# Sequence changes in a computed minibinder against a Gp4-like primase/helicase domain

A tyrosine on a target helix gave this site its character: its ring was the common resting place for several nonpolar side chains of the binder. It belonged to the DNA primase/helicase Gp4 N-terminal Bacteriophage T7-like domain-containing protein from Ferrimonas, of which the sequence below may be a single domain. In phage T7 itself, Gp4 combines primase and helicase activities in one protein.

Target sequence: MRLQKIKAAANGNWCSIYAHLAIDVPKRGKQGPCPLCGGVDRFHYDDLEGRGTWHCRKCDGQQAGDGFSLVASYYGVSFNGSLELVARAIGMEE

Starting binder, a 91-residue minibinder: DEAERFYRKLIEKYRHEPEVKELIREIKRAARENGEESPEAFVLIMKLMKLIYEKYGGEDPLAREAYREMQNSRARKARLKIILRIILSLQ

Predicted complex (target, then binder):
């Protein structure tokens, strides 16, 4: 369905998606500033299985997740809001 | 209230620059479709703040401070809502 199509199209494209959504992440595999809490060298973007995965050792809220979770946390929006943002970023508009 | 005055000053200063004017138009359109908690409007606002910072932040402390305030996730959503309300109130 539409959710599964968005997930599939996003897979492997999270560096571009984050850039399109104005979310600055460190280079894949490197530690750096956390876009969620601002902490120095606390954030790691590892992109496991192309899912945009991340973790931050010091965030008070969610400390790890996939790309949709980072977008939702960054903007303070629901999971459905993150789906809409990602879909737009990859050209799947309605 | 102090945040509102701060961002209103910033927006009024730059609202007539061509690239800023276009982003403001896009923000208004996104908000009409989705209301006060429009995810699309929020992304466009971040792009607006980044644009102002990139073009004017070297010479304007207001532009620098505005973008820096958006980097704190505890304040970001509140600031996004304030900026959206300001933009929707422009004449």
């Amino acid at each position: 369905m539409r959710l599964q199509k968005i997930k599939a199209a996003a897979n492997g494209n999270w560096c571009s998606i984050y850039a399109h959504l104005a979310i600055d992440v460190p280079k894949r595999g490197k530690q750096g500033p956390c876009p969620l809490c601002g902490g120095v060298d606390r954030f790691h973007y590892d992109d496991l299985e192309g899912r945009g995965t991340w973790h931050c050792r010091k965030c008070d809220g969610q400390q790890a997740g996939d790309g949709f979770s980072l977008v939702a946390s960054y903007y303070g929006v629901s999971f459905n809001g993150s789906l809409e943002l990602v879909a737009r970023a990859i050209g799947m508009e309605e | 209230d102090e945040a509102e005055r701060f961002y209103r000053k910033l927006i009024e200063k730059y609202r007539h620059e061509p690239e800023v004017k276009e982003l403001i138009r896009e923000i208004k359109r996104a908000a009409r479709e989705n209301g006060e908690e429009s995810p699309e409007a929020f992304v466009l606002i971040m792009k607006l703040m980044k644009l102002i910072y990139e073009k004017y932040g070297g010479e304007d402390p207001l532009a620098r401070e505005a973008y820096r305030e958006m980097q704190n996730s505890r304040a970001r959503k509140a600031r996004l809502k304030i900026i959206l309300r300001i933009i929707l109130s422009l004449q």

The tyrosine was target Y75. Binder helix 3 approached it with F42, V43 and M46, while V43 and P39 also met target L85. Nearby, binder K47 hydrogen-bonded to the backbone of target H20, K50 paired with target D24, and E40 paired with target R88 but sat close to the like-charged E84. Binder helix 5 supplied S73, R76 and K77, which reached the target backbone around L36, P35, Y74 and G76.

All structures were computed, and the effect of each swap was inferred from a prediction model's view of the interface, not measured. Each mutant was built on the best design so far, which at first was the starting binder.

## 1. S to A at position 73

The swap of S to A at position 73, on binder helix 5, was predicted to be neutral for binding the target, and the best design so far stayed in place. S73 had hydrogen-bonded through its side chain to the backbone of target L36 and rested against that residue. A73 lost the side-chain bond but kept the packing, and its own backbone now bonded to the backbone of L36. That replacement bond may have covered the loss.

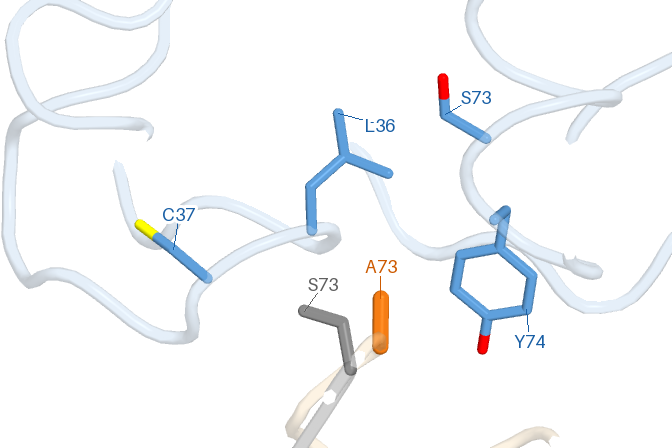
S to A at position 73, with target residues L36, C37, S73 and Y74; the old side chain is gray, the new one orange and the target's residues blue. In every panel, a dashed line is a polar contact in that particular model; the text counts only contacts that most of the models share.

## 2. R to Q at position 76

The binder was altered by R to Q at position 76, on helix 5, and its predicted grip on the target was loosened; the swap was dropped. R76 had hydrogen-bonded to the backbone of target P35 and Y74 and lain against Y74. Q76 kept only a hydrogen bond to Y74. Elsewhere, binder F42 lost its contact with target Y75, and K77 its bond to the backbone of G76. Glutamine is shorter and uncharged, which probably left it unable to do all that arginine did.

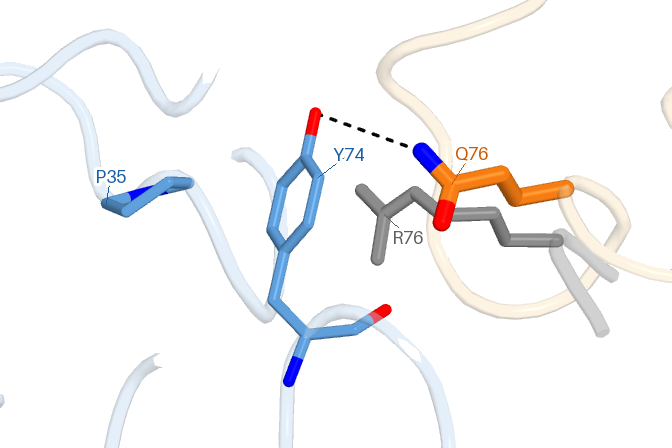
R to Q at position 76, with target residues P35 and Y74.

## 3. R to K at position 74

Under the R to K variant at position 74, interaction with the target was predicted to be unaffected, so the starting binder remained the best design so far. R74, on helix 5, had formed a salt bridge with target D60. K74 carried the same charge but made no lasting contact with the target. The lost ion pair had presumably contributed little.

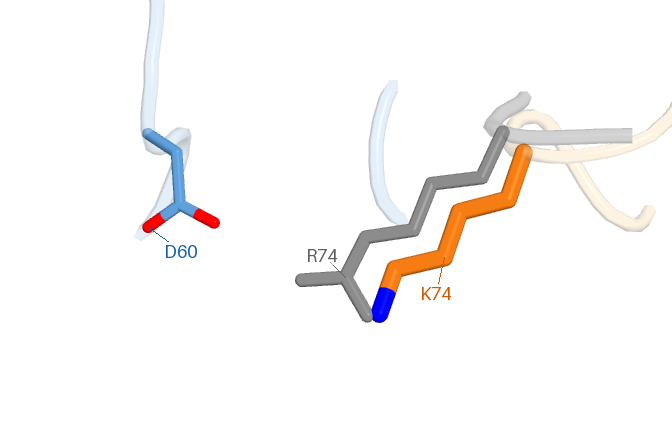
R to K at position 74, with target residue D60.

## 4. F to L at position 42 with K to L at position 47

Together, F to L at position 42 and K to L at position 47 were predicted to be detrimental to binding the target, and neither was kept. Both sites lie on binder helix 3. L42 still packed against target Y75, as F42 had. K47 had hydrogen-bonded to the backbone of target H20, whereas L47 turned to target A22 instead. A leucine side chain cannot hydrogen-bond, so the loss at 47 is a plausible cause, but this mutant could not separate the two swaps.

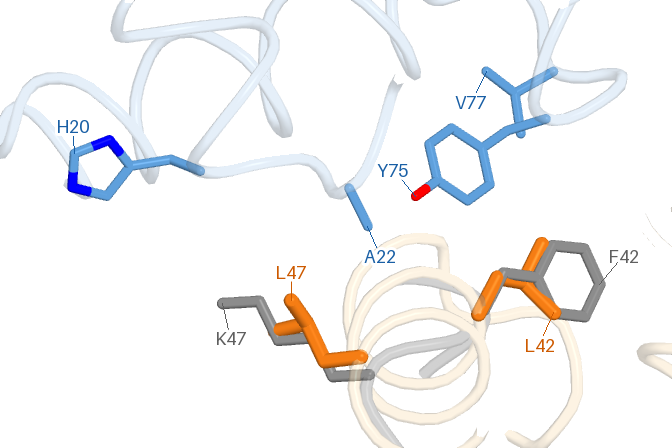
F to L at position 42 and K to L at position 47, with target residues H20, A22, Y75 and V77.

## 5. R to Y at position 76

The binder was altered by R to Y at position 76, and its predicted grip on the target was greatly loosened. The swap was rejected. R76 had held the backbone of target P35 and Y74 and covered the Y74 side chain. The model could not place Y76 reliably, so no replacement contacts can be described. Tyrosine lacks arginine's positive charge and long, flexible reach, which may be why it was a poor substitute.

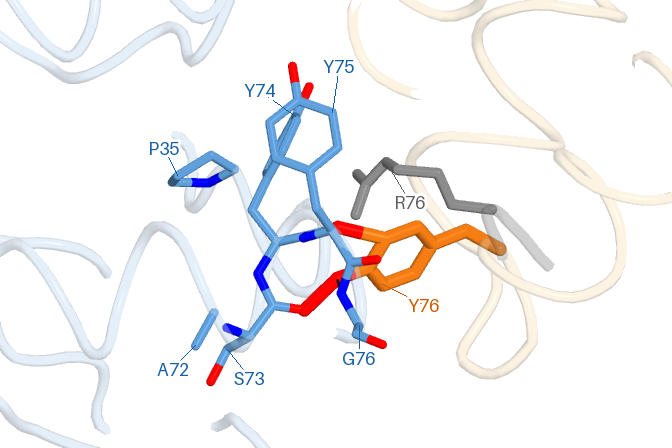
R to Y at position 76, with target residues P35, A72, S73, Y74, Y75 and G76.

## 6. R to H at position 76

Under the R to H variant at position 76, interaction with the target was predicted to be disfavoured, and R76 stayed. H76 still lay against target Y74, but the hydrogen bonds to the backbone of P35 and Y74 were gone. Histidine is shorter than arginine, so it probably could not keep both the packing and the bonds.

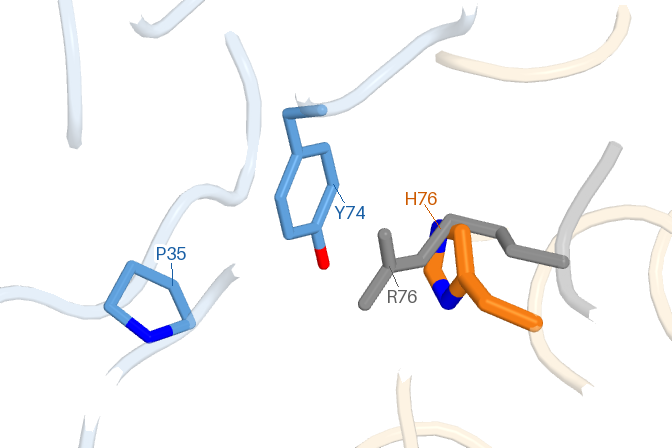
R to H at position 76, with target residues P35 and Y74.

## 7. V to S at position 43

V to S at position 43, in the middle of binder helix 3, was predicted to be strongly detrimental to binding the target, and it was not carried forward. V43 had nestled among target L21, Y75 and L85. The position of S43 was too uncertain in the model for its contacts to be read. Serine is smaller and polar, a likely poor match for a nonpolar pocket.

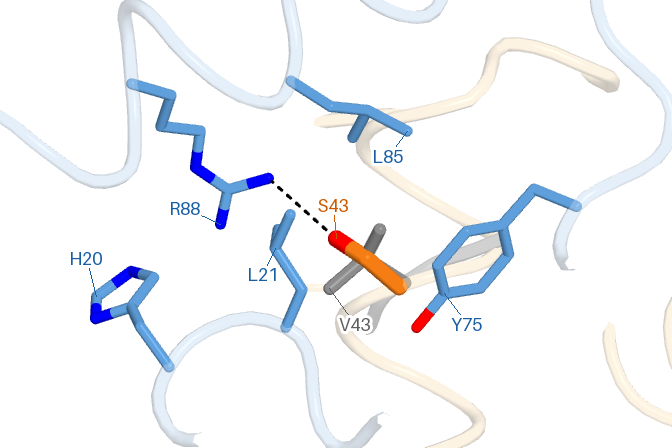
V to S at position 43, with target residues H20, L21, Y75, L85 and R88.

## 8. E to W at position 40

The binder was altered by E to W at position 40, on helix 3, and its predicted grip on the target was tightened. This mutant became the best design so far. E40 had formed a salt bridge with target R88 while sitting near the like charge of E84. W40 gave up the salt bridge and spread over target L85 and R88. The gain probably came from its large, mostly nonpolar surface.

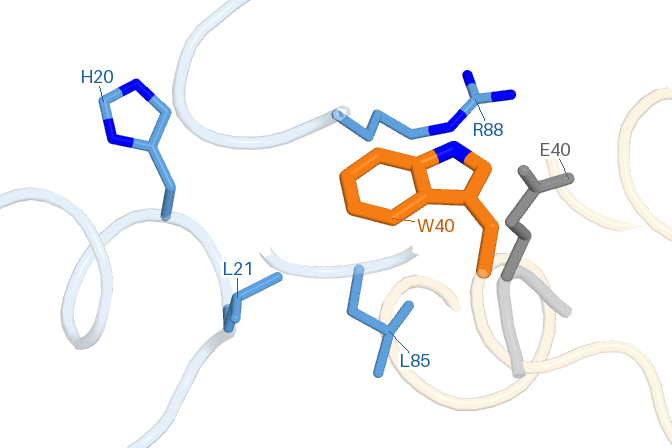
E to W at position 40, with target residues H20, L21, L85 and R88.

## 9. F to L at position 42

Under the F to L variant at position 42, now tried alone and beside W40, interaction with the target was predicted to be favoured. The swap was kept, giving a new best design so far. L42 packed against target Y75 just as F42 had. Elsewhere, binder N72 gained a contact with target C37, and R74 lost its salt bridge with D60. These contacts do not clearly explain the gain. The result does make K to L at 47 the likelier fault in the earlier pair, although residue 40 also differed between the two tests.

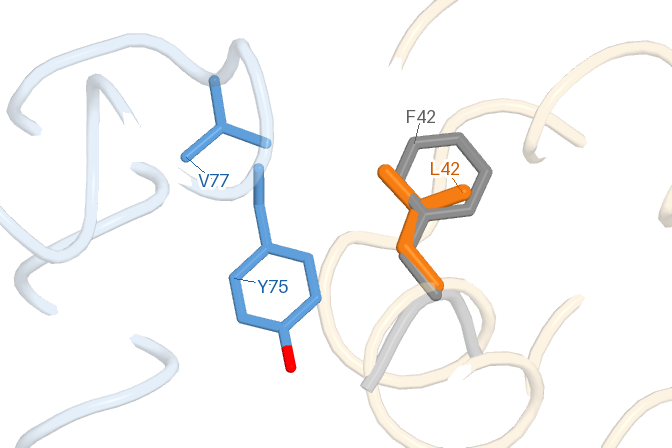
F to L at position 42, with target residues Y75 and V77.

## 10. M to R at position 46

M to R at position 46, on helix 3, was predicted to be strongly detrimental to binding the target, and M46 was retained. M46 had rested on target Y75. R46 kept that contact and added a salt bridge with D24 and a hydrogen bond to Y74, yet L42 lost its hold on Y75. Putting a charge into a largely nonpolar patch probably cost more than the new polar contacts returned.

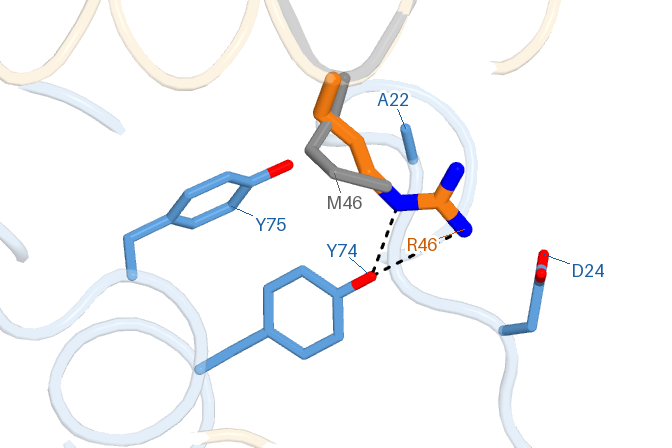
M to R at position 46, with target residues A22, D24, Y74 and Y75.

## 11. W to Y at position 40 with I to V at position 45

The binder was altered by W to Y at position 40 and I to V at position 45, both on helix 3, and its predicted grip on the target was greatly loosened. Neither swap was kept. Y40 touched target L85 and R88, as W40 had, and residue 45 made no steady contact before or after. The losses lay elsewhere: L42 from Y75, N72 from C37, and the backbone bond between S73 and L36. The contacts at the changed positions do not explain so large a drop, and the two swaps cannot be told apart.

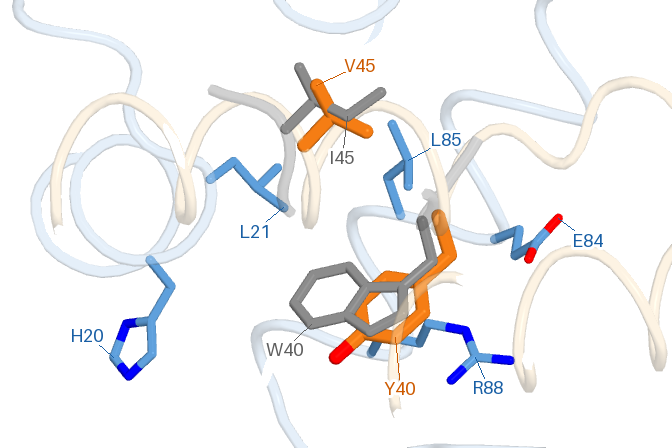
W to Y at position 40 and I to V at position 45, with target residues H20, L21, E84, L85 and R88.

## 12. K to R at position 47

Under the K to R variant at position 47, interaction with the target was predicted to be disfavoured, and lysine remained. R47 made the same hydrogen bond to the backbone of target H20 as K47, so the listed contacts do not account for the decline. Arginine's bulkier end group may have fitted less well.

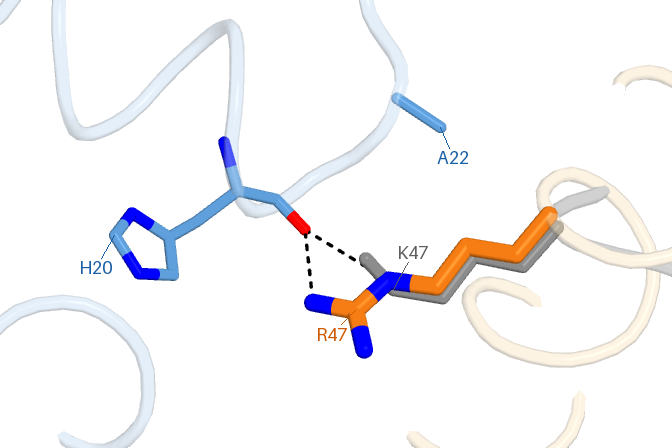
K to R at position 47, with target residues H20 and A22.

## 13. S to Y at position 73 with L to P at position 80

S to Y at position 73 and L to P at position 80, both on helix 5, were together predicted to be strongly detrimental to binding the target, and both were discarded. S73 had bonded to the backbone of target L36 through both its side chain and its backbone. Y73 lost those bonds and kept only a faint contact with L36. L80 had leaned on target Y75, which P80 no longer reached, and N72 let go of C37. The bulky ring or the helix-disrupting proline could be to blame.

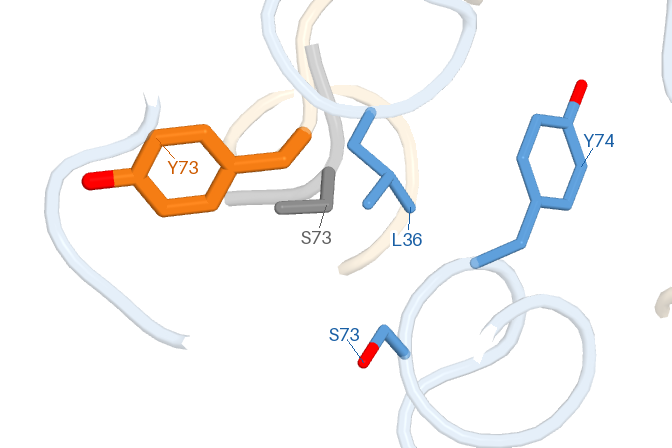
S to Y at position 73, with target residues L36, S73 and Y74.

## 14. S to A at position 73 with L to I at position 80

The binder was altered by S to A at position 73 and L to I at position 80, and its predicted grip on the target was tightened. Both swaps were carried forward in a new best design so far. A73 gave up the side-chain bond to target L36 but kept the backbone bond and the packing. I80 made only light contact with Y75, where L80 had sat more firmly. The contacts do not explain the gain, and it cannot be assigned to either swap; the same change at 73 had been neutral alone in the starting binder.

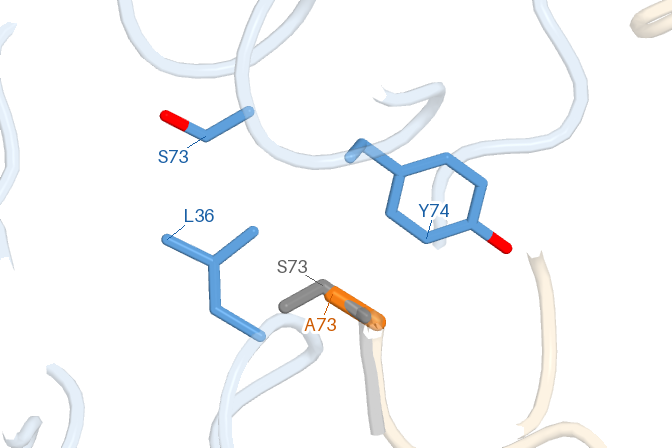
S to A at position 73, with target residues L36, S73 and Y74.

## 15. A to L at position 73

Under the A to L variant at position 73, interaction with the target was predicted to be strongly disfavoured, so A73 stayed. L73 kept the backbone bond to target L36 but lost the packing against it. Binder Q71 gained a backbone bond with G38, which did not rescue the mutant. Leucine was probably too large for this close approach.

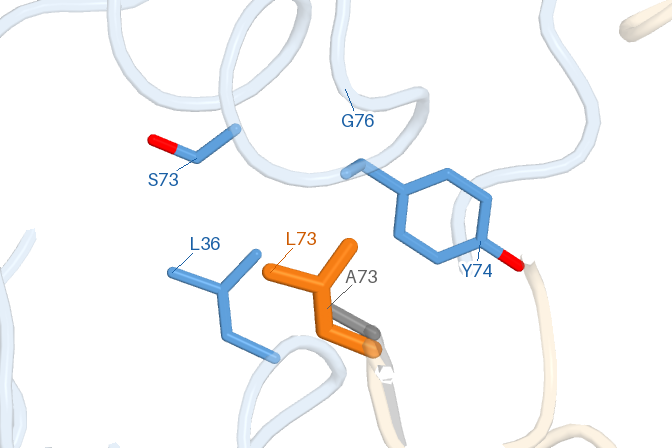
A to L at position 73, with target residues L36, S73, Y74 and G76.

## 16. P to L at position 39 with K to Q at position 47

P to L at position 39 and K to Q at position 47, both on helix 3, were together predicted to be neutral for binding the target, and the best design so far was unchanged. P39 had touched target E84 and L85; L39 reached V77, G81 and L85. Q47 preserved the hydrogen bond to the backbone of H20, and W40 gained contact with L21. The extra nonpolar contact brought no predicted net benefit, though one swap may have masked the other.

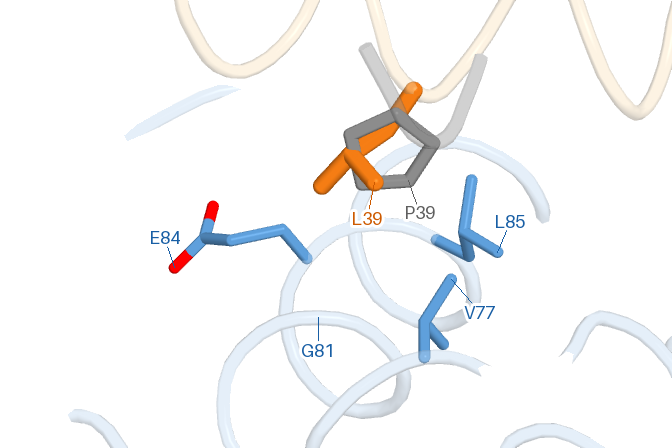
P to L at position 39, with target residues V77, G81, E84 and L85.

## 17. N to E at position 34

The binder was altered by N to E at position 34, on helix 2, and its predicted grip on the target was kept as it was. The swap was not adopted. N34 had made no steady contact with the target, while E34 formed a salt bridge with R88. The opposite charges did meet, but the pair probably added little overall.

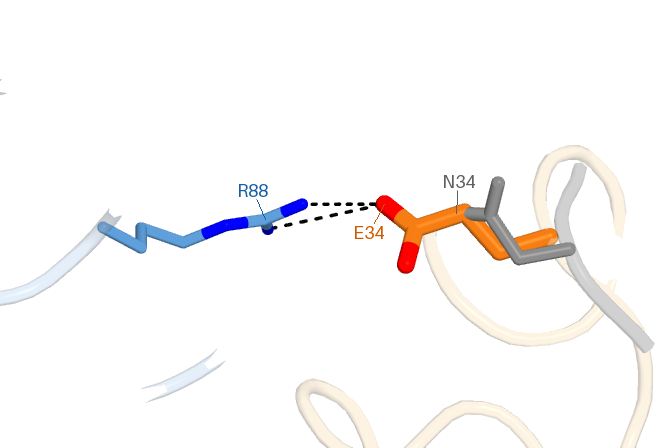
N to E at position 34, with target residue R88.

## The best design overall

The best design overall was the mutant that added A73 and I80 to W40 and L42. It was predicted to bind far better than the starting binder, with a confidently modelled interface, although whether it binds in reality is unknown.

Final binder sequence: DEAERFYRKLIEKYRHEPEVKELIREIKRAARENGEESPWALVLIMKLMKLIYEKYGGEDPLAREAYREMQNARARKARIKIILRIILSLQ

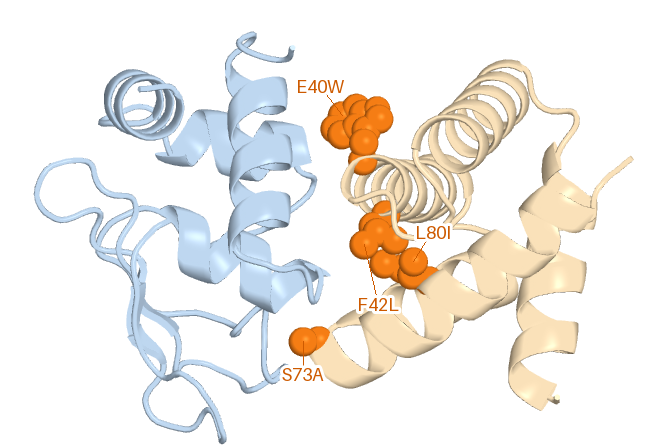
The whole final complex, with the target in pale blue, the binder in pale orange and the side chains that differ from the start as orange spheres.

## What this target wants from a binder

The predictions favored a nonpolar face on helix 3, set against target Y75, L21 and L85. Position 43 called for valine rather than serine, and position 46 for methionine rather than arginine, even though the arginine found polar partners. Leucine at 42 was favored once tryptophan was in place at 40. Tryptophan itself was preferred to glutamate there; tyrosine looked much worse, but was tested only alongside a change at 45.

Around this face, the target backbone needed polar partners. Arginine at 76 outperformed glutamine, histidine and tyrosine, so its long, charged side chain appears hard to replace beside P35 and Y74. Lysine at 47 suited the H20 backbone better than arginine did. Leucine there fared badly in a pair, and glutamine was tolerated in another.

Position 73, close to L36, favored a small residue: serine and alanine were both accepted, leucine was not, and tyrosine failed alongside a proline at 80. Isoleucine at 80 was favored only in company with A73, so its own value remains open.

The predictions therefore advise against charge or polarity within the Y75 patch and against bulk at 73. They also suggest expecting little from isolated salt bridges: losing the one to D60 and gaining one to R88 through residue 34 both left predicted binding about the same.